The target was a pyridoxamine 5'-phosphate oxidase putative domain-containing protein from Paracoccaceae.

Target sequence: MPPSLVRFLSRPVMIILGSVDATARPEIARAVGASVDPQTGVIELVVSRWQWPATIANIGASGRIAATFSRPADYETYQIKGRATWREAGAADHEIARAYCRDMLAALMELGMAPGLIAHWQSDRDLVVISLTPDQVFIQTPGPMAGQRIGGTA

Starting nanobody, numbered sequentially along the chain: QVQLVESGGGLVQPGGSLRLSCAASGSISEFNLRGWYRQAPGKQRELVAHINDFGRTKYADSVKGRFTISRDNAKNTVYLQMNSLKPEDTAVYYCNEWSLLGLASGSNDFDEFSSWGQGTQVTVSS

A model of the two together, with the target as the first chain:
Amino acid sequence: MPPSLVRFLSRPVMIILGSVDATARPEIARAVGASVDPQTGVIELVVSRWQWPATIANIGASGRIAATFSRPADYETYQIKGRATWREAGAADHEIARAYCRDMLAALMELGMAPGLIAHWQSDRDLVVISLTPDQVFIQTPGPMAGQRIGGTA
Amino acid sequence: QVQLVESGGGLVQPGGSLRLSCAASGSISEFNLRGWYRQAPGKQRELVAHINDFGRTKYADSVKGRFTISRDNAKNTVYLQMNSLKPEDTAVYYCNEWSLLGLASGSNDFDEFSSWGQGTQVTVSS
């Protein structure tokens, strides 16, 4: 995984998860935290199962997820697809979510978004951690490069 | 699905001004980027300007200081005010909407998570 992408994922970026059920019906969820292991490239995503139970069920069934990471100020965007598993969150994962939610709230309010609107996406109830092992990475920043695959083979 | 209708193109003298409008209808999602691209004959389509739903803007270097993008959320309309027009600005101008939630639904195809207008000709001549 390129060092520039690891740095991007370490910032307060919007994190939107895509999954499908057995009938190919899509589900969208939001993560409330992320961390990247720079040696393995595995991405850990903190998600409220209370808020997004269908997404967690889909991962259990399919073992796959797409994660879209977008910077709010200018929508620089990457989409990372791969194999996914999940586990219950521990105390360190709750701390990651707390820090992420604080930093994301501050960033979005500075851009003019109302706090009540932001709260709809930032539940810390019944947290789980999704481990994403990337096998495809796409540039999805709006523009002529959108949809282009970059490095990162499984 | 979002539908985009451009207006305001035409023929104008060098140094003149035009205002392009792009009205959006249909299902407009949160976290979108609205903007204008242009394509001159024999050239690739290039970004002119875009504005996100927070009002943050980006401009191509060739138009900075001359063009201004703005949006009116009540009318679901994005405007491009083009001043000090030059012959090099001659192109078909396309309105675009990029949707983060559309992208996140799993498509890898840029056209499936973006909506494009039909294009409006801007000609800067004599």

Every structure and outcome here was predicted by computation, and none was measured at the bench.

The first mutant, L100Y in the nanobody's CDR3, scored below the starting design, which remained the incumbent. The leucine had rested against the target's M14, I16 and S70. With tyrosine there, the complex could not be modelled reliably, so one could only infer that a large, rigid ring suited the spot less well.

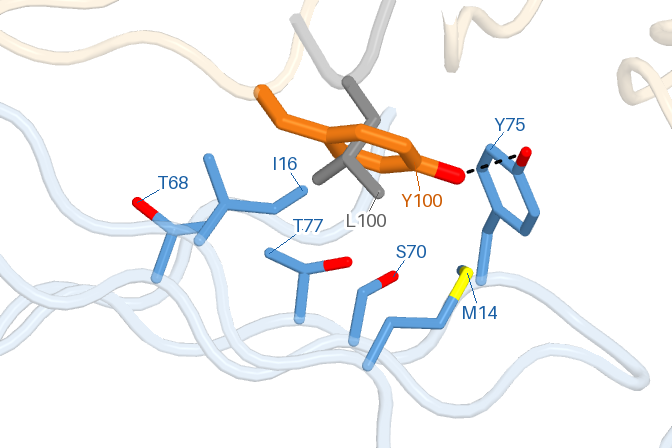
L100Y is shown near target M14, I16, T68, S70, Y75 and T77, with the old side chain gray, the new one orange and target residues blue. Here and below, any dashes link polar atoms that lie close in one sampled model; the text follows the consensus of the predictions, so the two can differ.

A104L, further along CDR3, also scored below the incumbent. The alanine's methyl group had touched the target's I16, and the mutant gave no trustworthy binding arrangement. Leucine kept the hydrophobic character, so its extra bulk was the likelier problem.

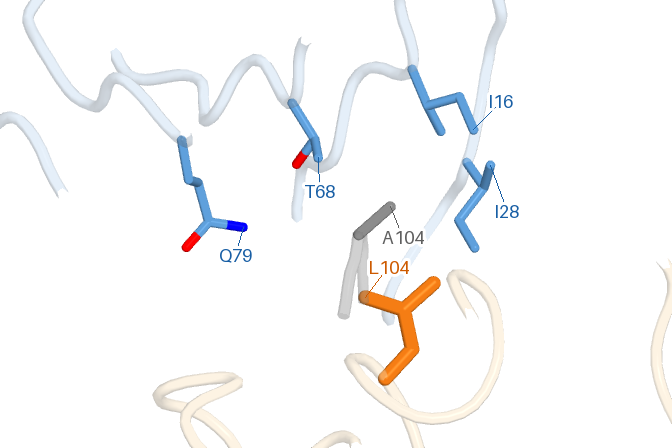
A104L is shown with the mutant laid onto the earlier design's pose, near target I16, I28, T68 and Q79.

In CDR2, R56Y scored above the incumbent and took its place. The arginine had leaned on the target's L111, whereas the tyrosine lay against A73 and D74, in a target loop. A flat ring may have settled on that loop better than a long, charged chain did on a leucine. Elsewhere, binder F54 reached target M14, while binder F31 lost touch with target M113.

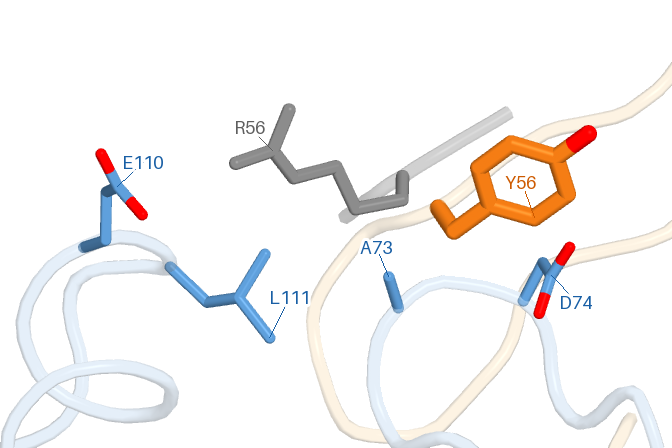
R56Y is shown with target A73, D74, E110 and L111.

With Y56 carried forward, L100T scored far below the incumbent. In that design the leucine contacted the target's I16 and S70, and threonine left the docking uncertain. Both a larger and a smaller residue had now cost something here, and both carried a hydroxyl, suggesting that the site preferred a nonpolar side chain of leucine's reach.

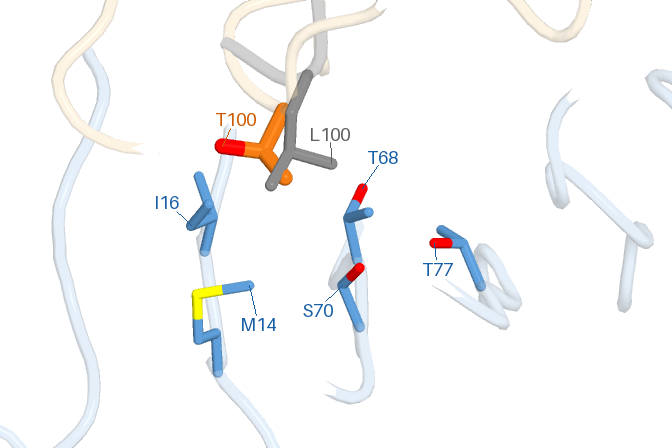
L100T is shown with target M14, I16, T68, S70 and T77.

The CDR3 substitution W98M scored far below the incumbent too. Tryptophan had lain against the target's Y75 and P142, and no dependable model of the complex emerged without it. Aromatic faces pair well with tyrosine and proline rings, and a slender methionine probably could not supply the same surface.

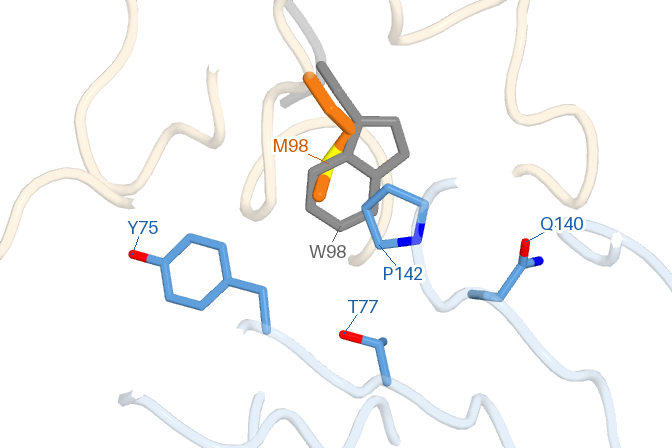
W98M is shown with target Y75, T77, Q140 and P142.

L33I, in CDR1, scored below the incumbent. Isoleucine touched the same target residues as leucine, Y75 and P142, although binder F54 slipped away from target M14. The contacts did not really explain the result, but moving the side chain's branch closer to the backbone may have made for an awkward fit.

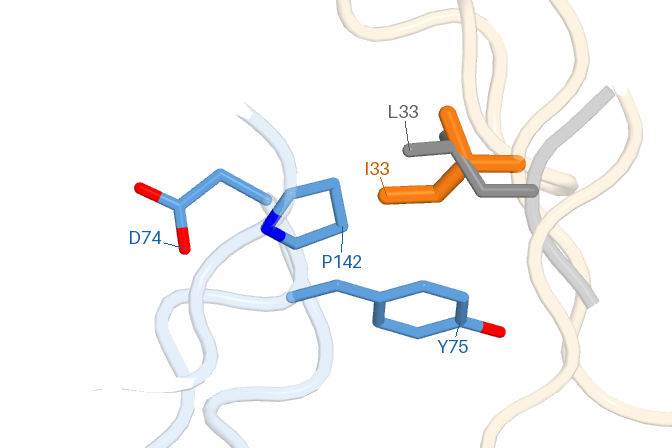
L33I is shown with target D74, Y75 and P142.

The next mutant, A104Q, scored far below the incumbent. The alanine's contact with target I16 gave way to one between glutamine and target P26, and the binder shifted. Its Y37 gained packing and a backbone hydrogen bond at target G143, and its W98 reached target T77, but its F54 lost the target's M14, P72 and Y75. Taken with the leucine result, this suggested little room at position 104 for a longer side chain, polar or not.

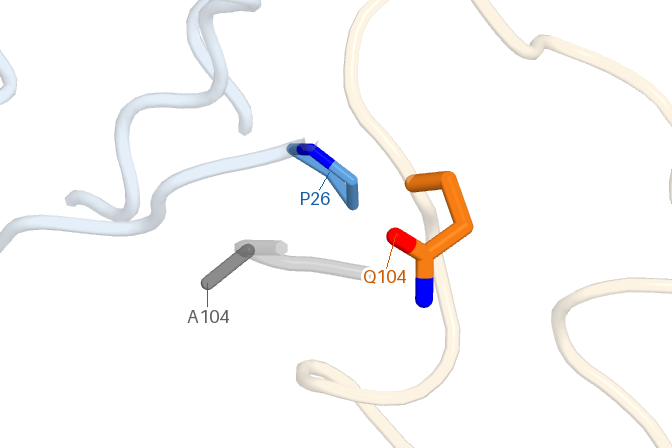
A104Q is shown with the old binder laid onto the new pose, near target P26.

Back in CDR1, F31R scored below the incumbent. The phenylalanine had nestled against the target's M14 and W121, while the arginine only grazed those two, Y75 and M113. A charged group was presumably a poor match for this greasy patch, and a new hydrogen bond from binder N52 to the backbone of target A73 did not make up the difference.

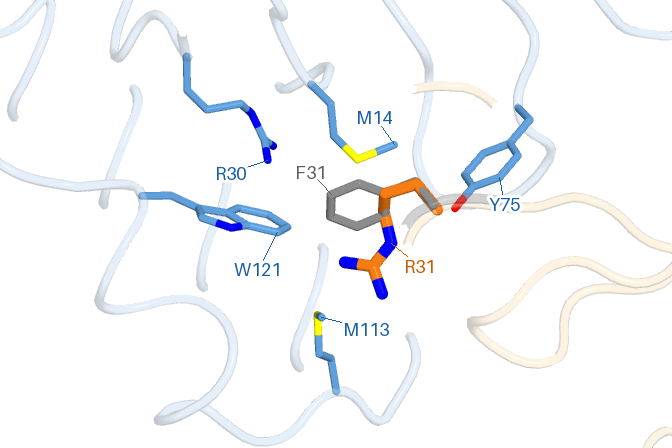
F31R is shown with target M14, R30, Y75, M113 and W121.

N108Q, in CDR3, scored about level with the incumbent and was not kept. The asparagine had only brushed the target's K81, and the glutamine made no lasting contact, so there seemed little to lose. Binder F54 again let go of target M14, which hinted that this contact mattered little.

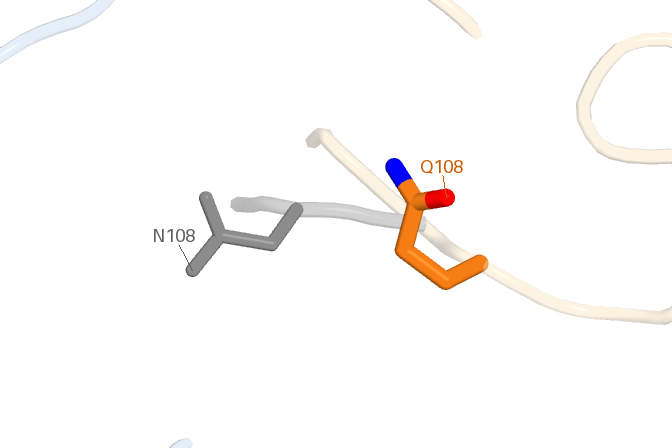
N108Q is shown with the old binder laid onto the new pose, and no target residue close enough to draw.

The CDR2 mutant N52V scored below the incumbent. Asparagine had packed against target Y75 and hydrogen-bonded to the backbone of target P72. Valine touched the target's D74 and Y75 but could make no such bond, and binder F54 lost the target's M14 and L108. A wholly nonpolar side chain may have been ill suited to the polar edge of this loop.

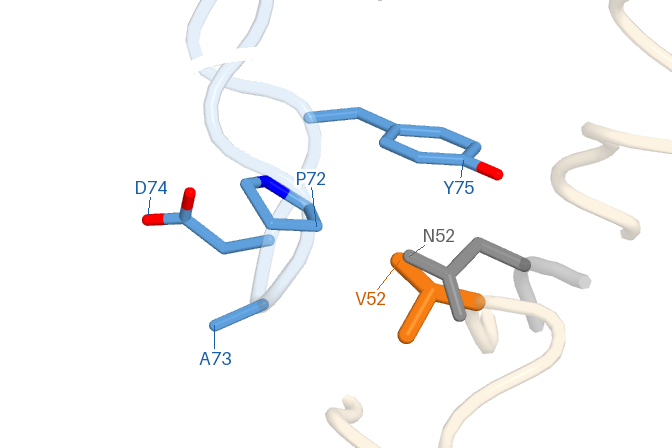
N52V is shown with target P72, A73, D74 and Y75.

L33A scored above the incumbent and replaced it. Alanine gave up the leucine's contact with target Y75 but kept target P142, and binder F54 parted from target M14. Meanwhile, the framework residue Y37 formed a hydrogen bond to the backbone of target G143, and binder W98 gained both a contact with target T77 and a hydrogen bond to the backbone of target Q140. Trimming this side chain apparently let its neighbours settle closer, something the bulkier isoleucine had not allowed.

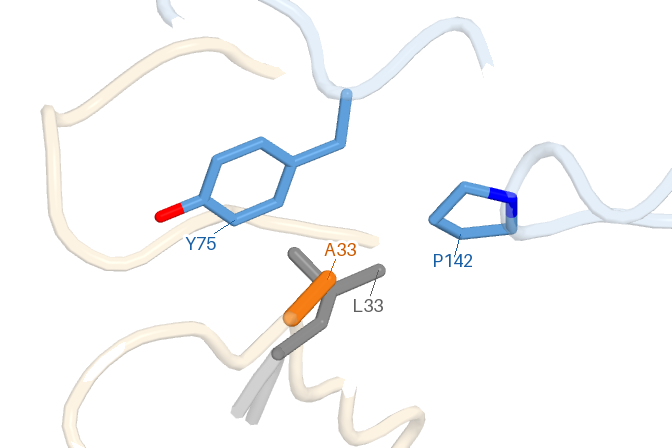
L33A is shown with target Y75 and P142.

On the design carrying A33 and Y56, the CDR2 substitution D53S scored below the incumbent. Aspartate had both hydrogen-bonded to target Y75 and packed against it, whereas serine kept only the bond. The backbone of binder G106 picked up a hydrogen bond to target K81, but the smaller surface against the tyrosine, or the missing charge, seemed to count for more.

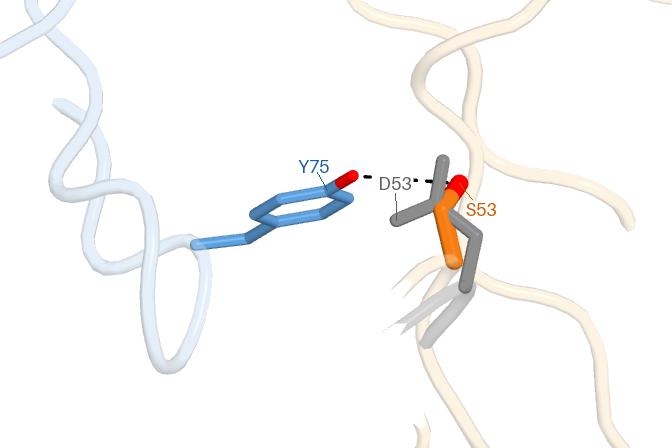
D53S is shown with target Y75.

N52T scored above the incumbent and was carried forward. The asparagine, by then hydrogen-bonded to the backbone of target A73, had also touched target Y75. Threonine kept only the Y75 contact, and binder F54 lost target P72, so the contacts alone did not account for the gain. Threonine has nearly valine's shape, which suggested that its hydroxyl helped, although the two were tried on different incumbents.

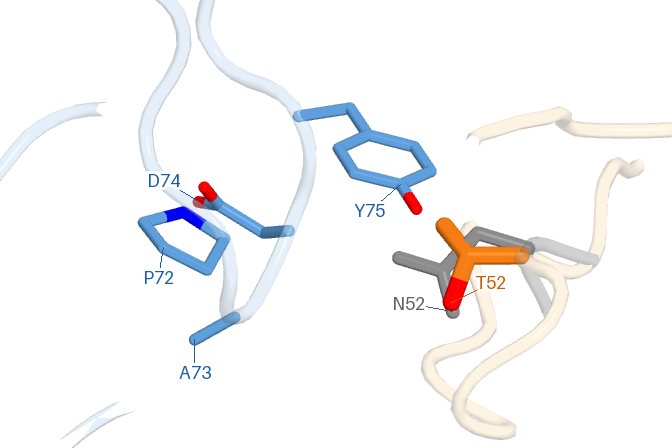
N52T is shown with target P72, A73, D74 and Y75.

The mutant L100H scored far below the new incumbent. Histidine kept the leucine's contacts with target M14, I16 and S70, reached T68 and hydrogen-bonded to S70, while binder F54 gained target A73. More contacts did not mean a better design. As with tyrosine and threonine, the likely cost was putting a polar group of a different shape against methionine and isoleucine.

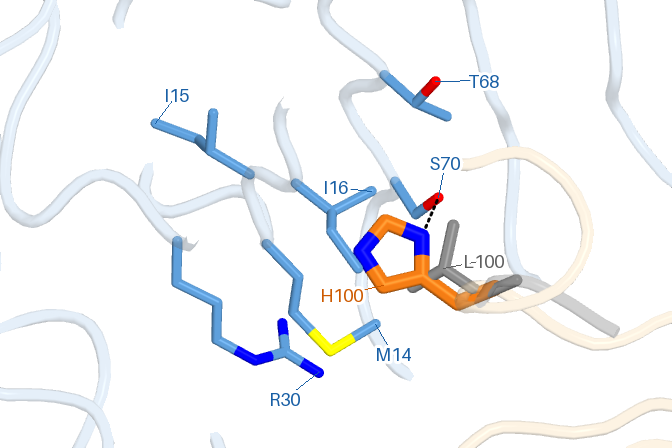
L100H is shown with target M14, I15, I16, R30, T68 and S70.

F113L, in CDR3, scored much the same as the incumbent, which stayed in place. The phenylalanine had rested on the target's Q140, and the leucine scarcely reached it. That contact appeared to contribute little.

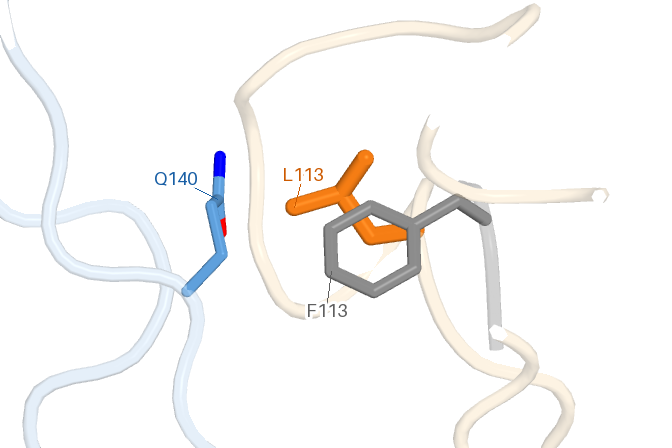
F113L is shown with target Q140.

In CDR2, F54L scored roughly even with the incumbent and was not adopted. Phenylalanine had covered the target's Y75, L108, L111 and M113. Leucine only skimmed P72, Y75, L111 and M113, and binder D53 stopped packing against target Y75. The thinner contacts did not explain the tie, though keeping a hydrophobic residue here may have been enough.

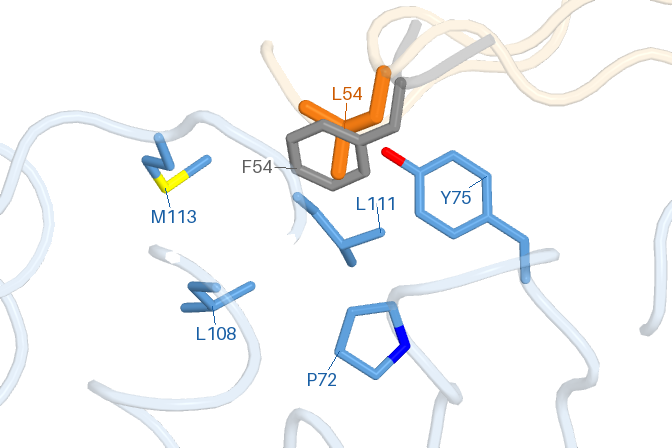
F54L is shown with target P72, Y75, L108, L111 and M113.

The best design overall combined R56Y, L33A and N52T. It scored far above the starting nanobody, and its interface was predicted with confidence.

Final sequence: QVQLVESGGGLVQPGGSLRLSCAASGSISEFNARGWYRQAPGKQRELVAHITDFGYTKYADSVKGRFTISRDNAKNTVYLQMNSLKPEDTAVYYCNEWSLLGLASGSNDFDEFSSWGQGTQVTVSS

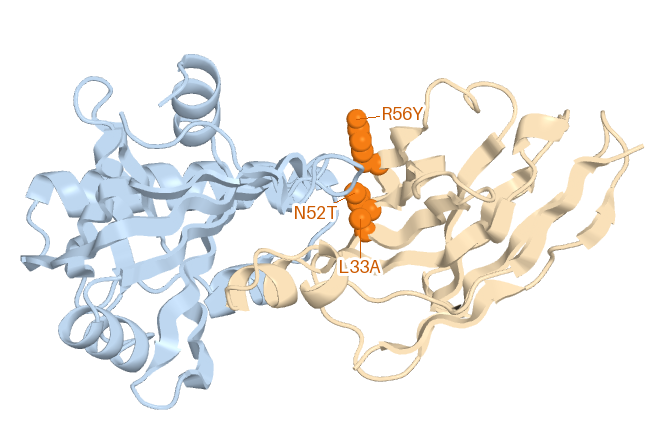
The whole final complex is shown with the target pale blue, the binder pale orange and the side chains that differ from the start as orange spheres.

So what did this target want? The predictions favored a binder gathered around target Y75, with tryptophan at 98 spanning that ring and target P142, and with threonine at 52 and aspartate at 53 alongside. They favored a small alanine at 33, which apparently let binder W98 and Y37 reach the backbone of the target's Q140–G143 loop, and a tyrosine at 56 against target D74. On the nonpolar surface formed by the target's M14, I16, M113 and W121, they preferred phenylalanine at binder position 31, leucine at 100 and alanine at 104. Binder positions 54 and 113 tolerated leucine for phenylalanine, and 108 tolerated glutamine.

The predictions disfavored polar replacements at 100, longer side chains at 104, arginine at 31, bulk at 33, valine at 52 and serine at 53. They also weighed heavily against exchanging the tryptophan at 98 for methionine. Throughout, a side chain's size and polarity appeared to matter more than how many target residues it touched.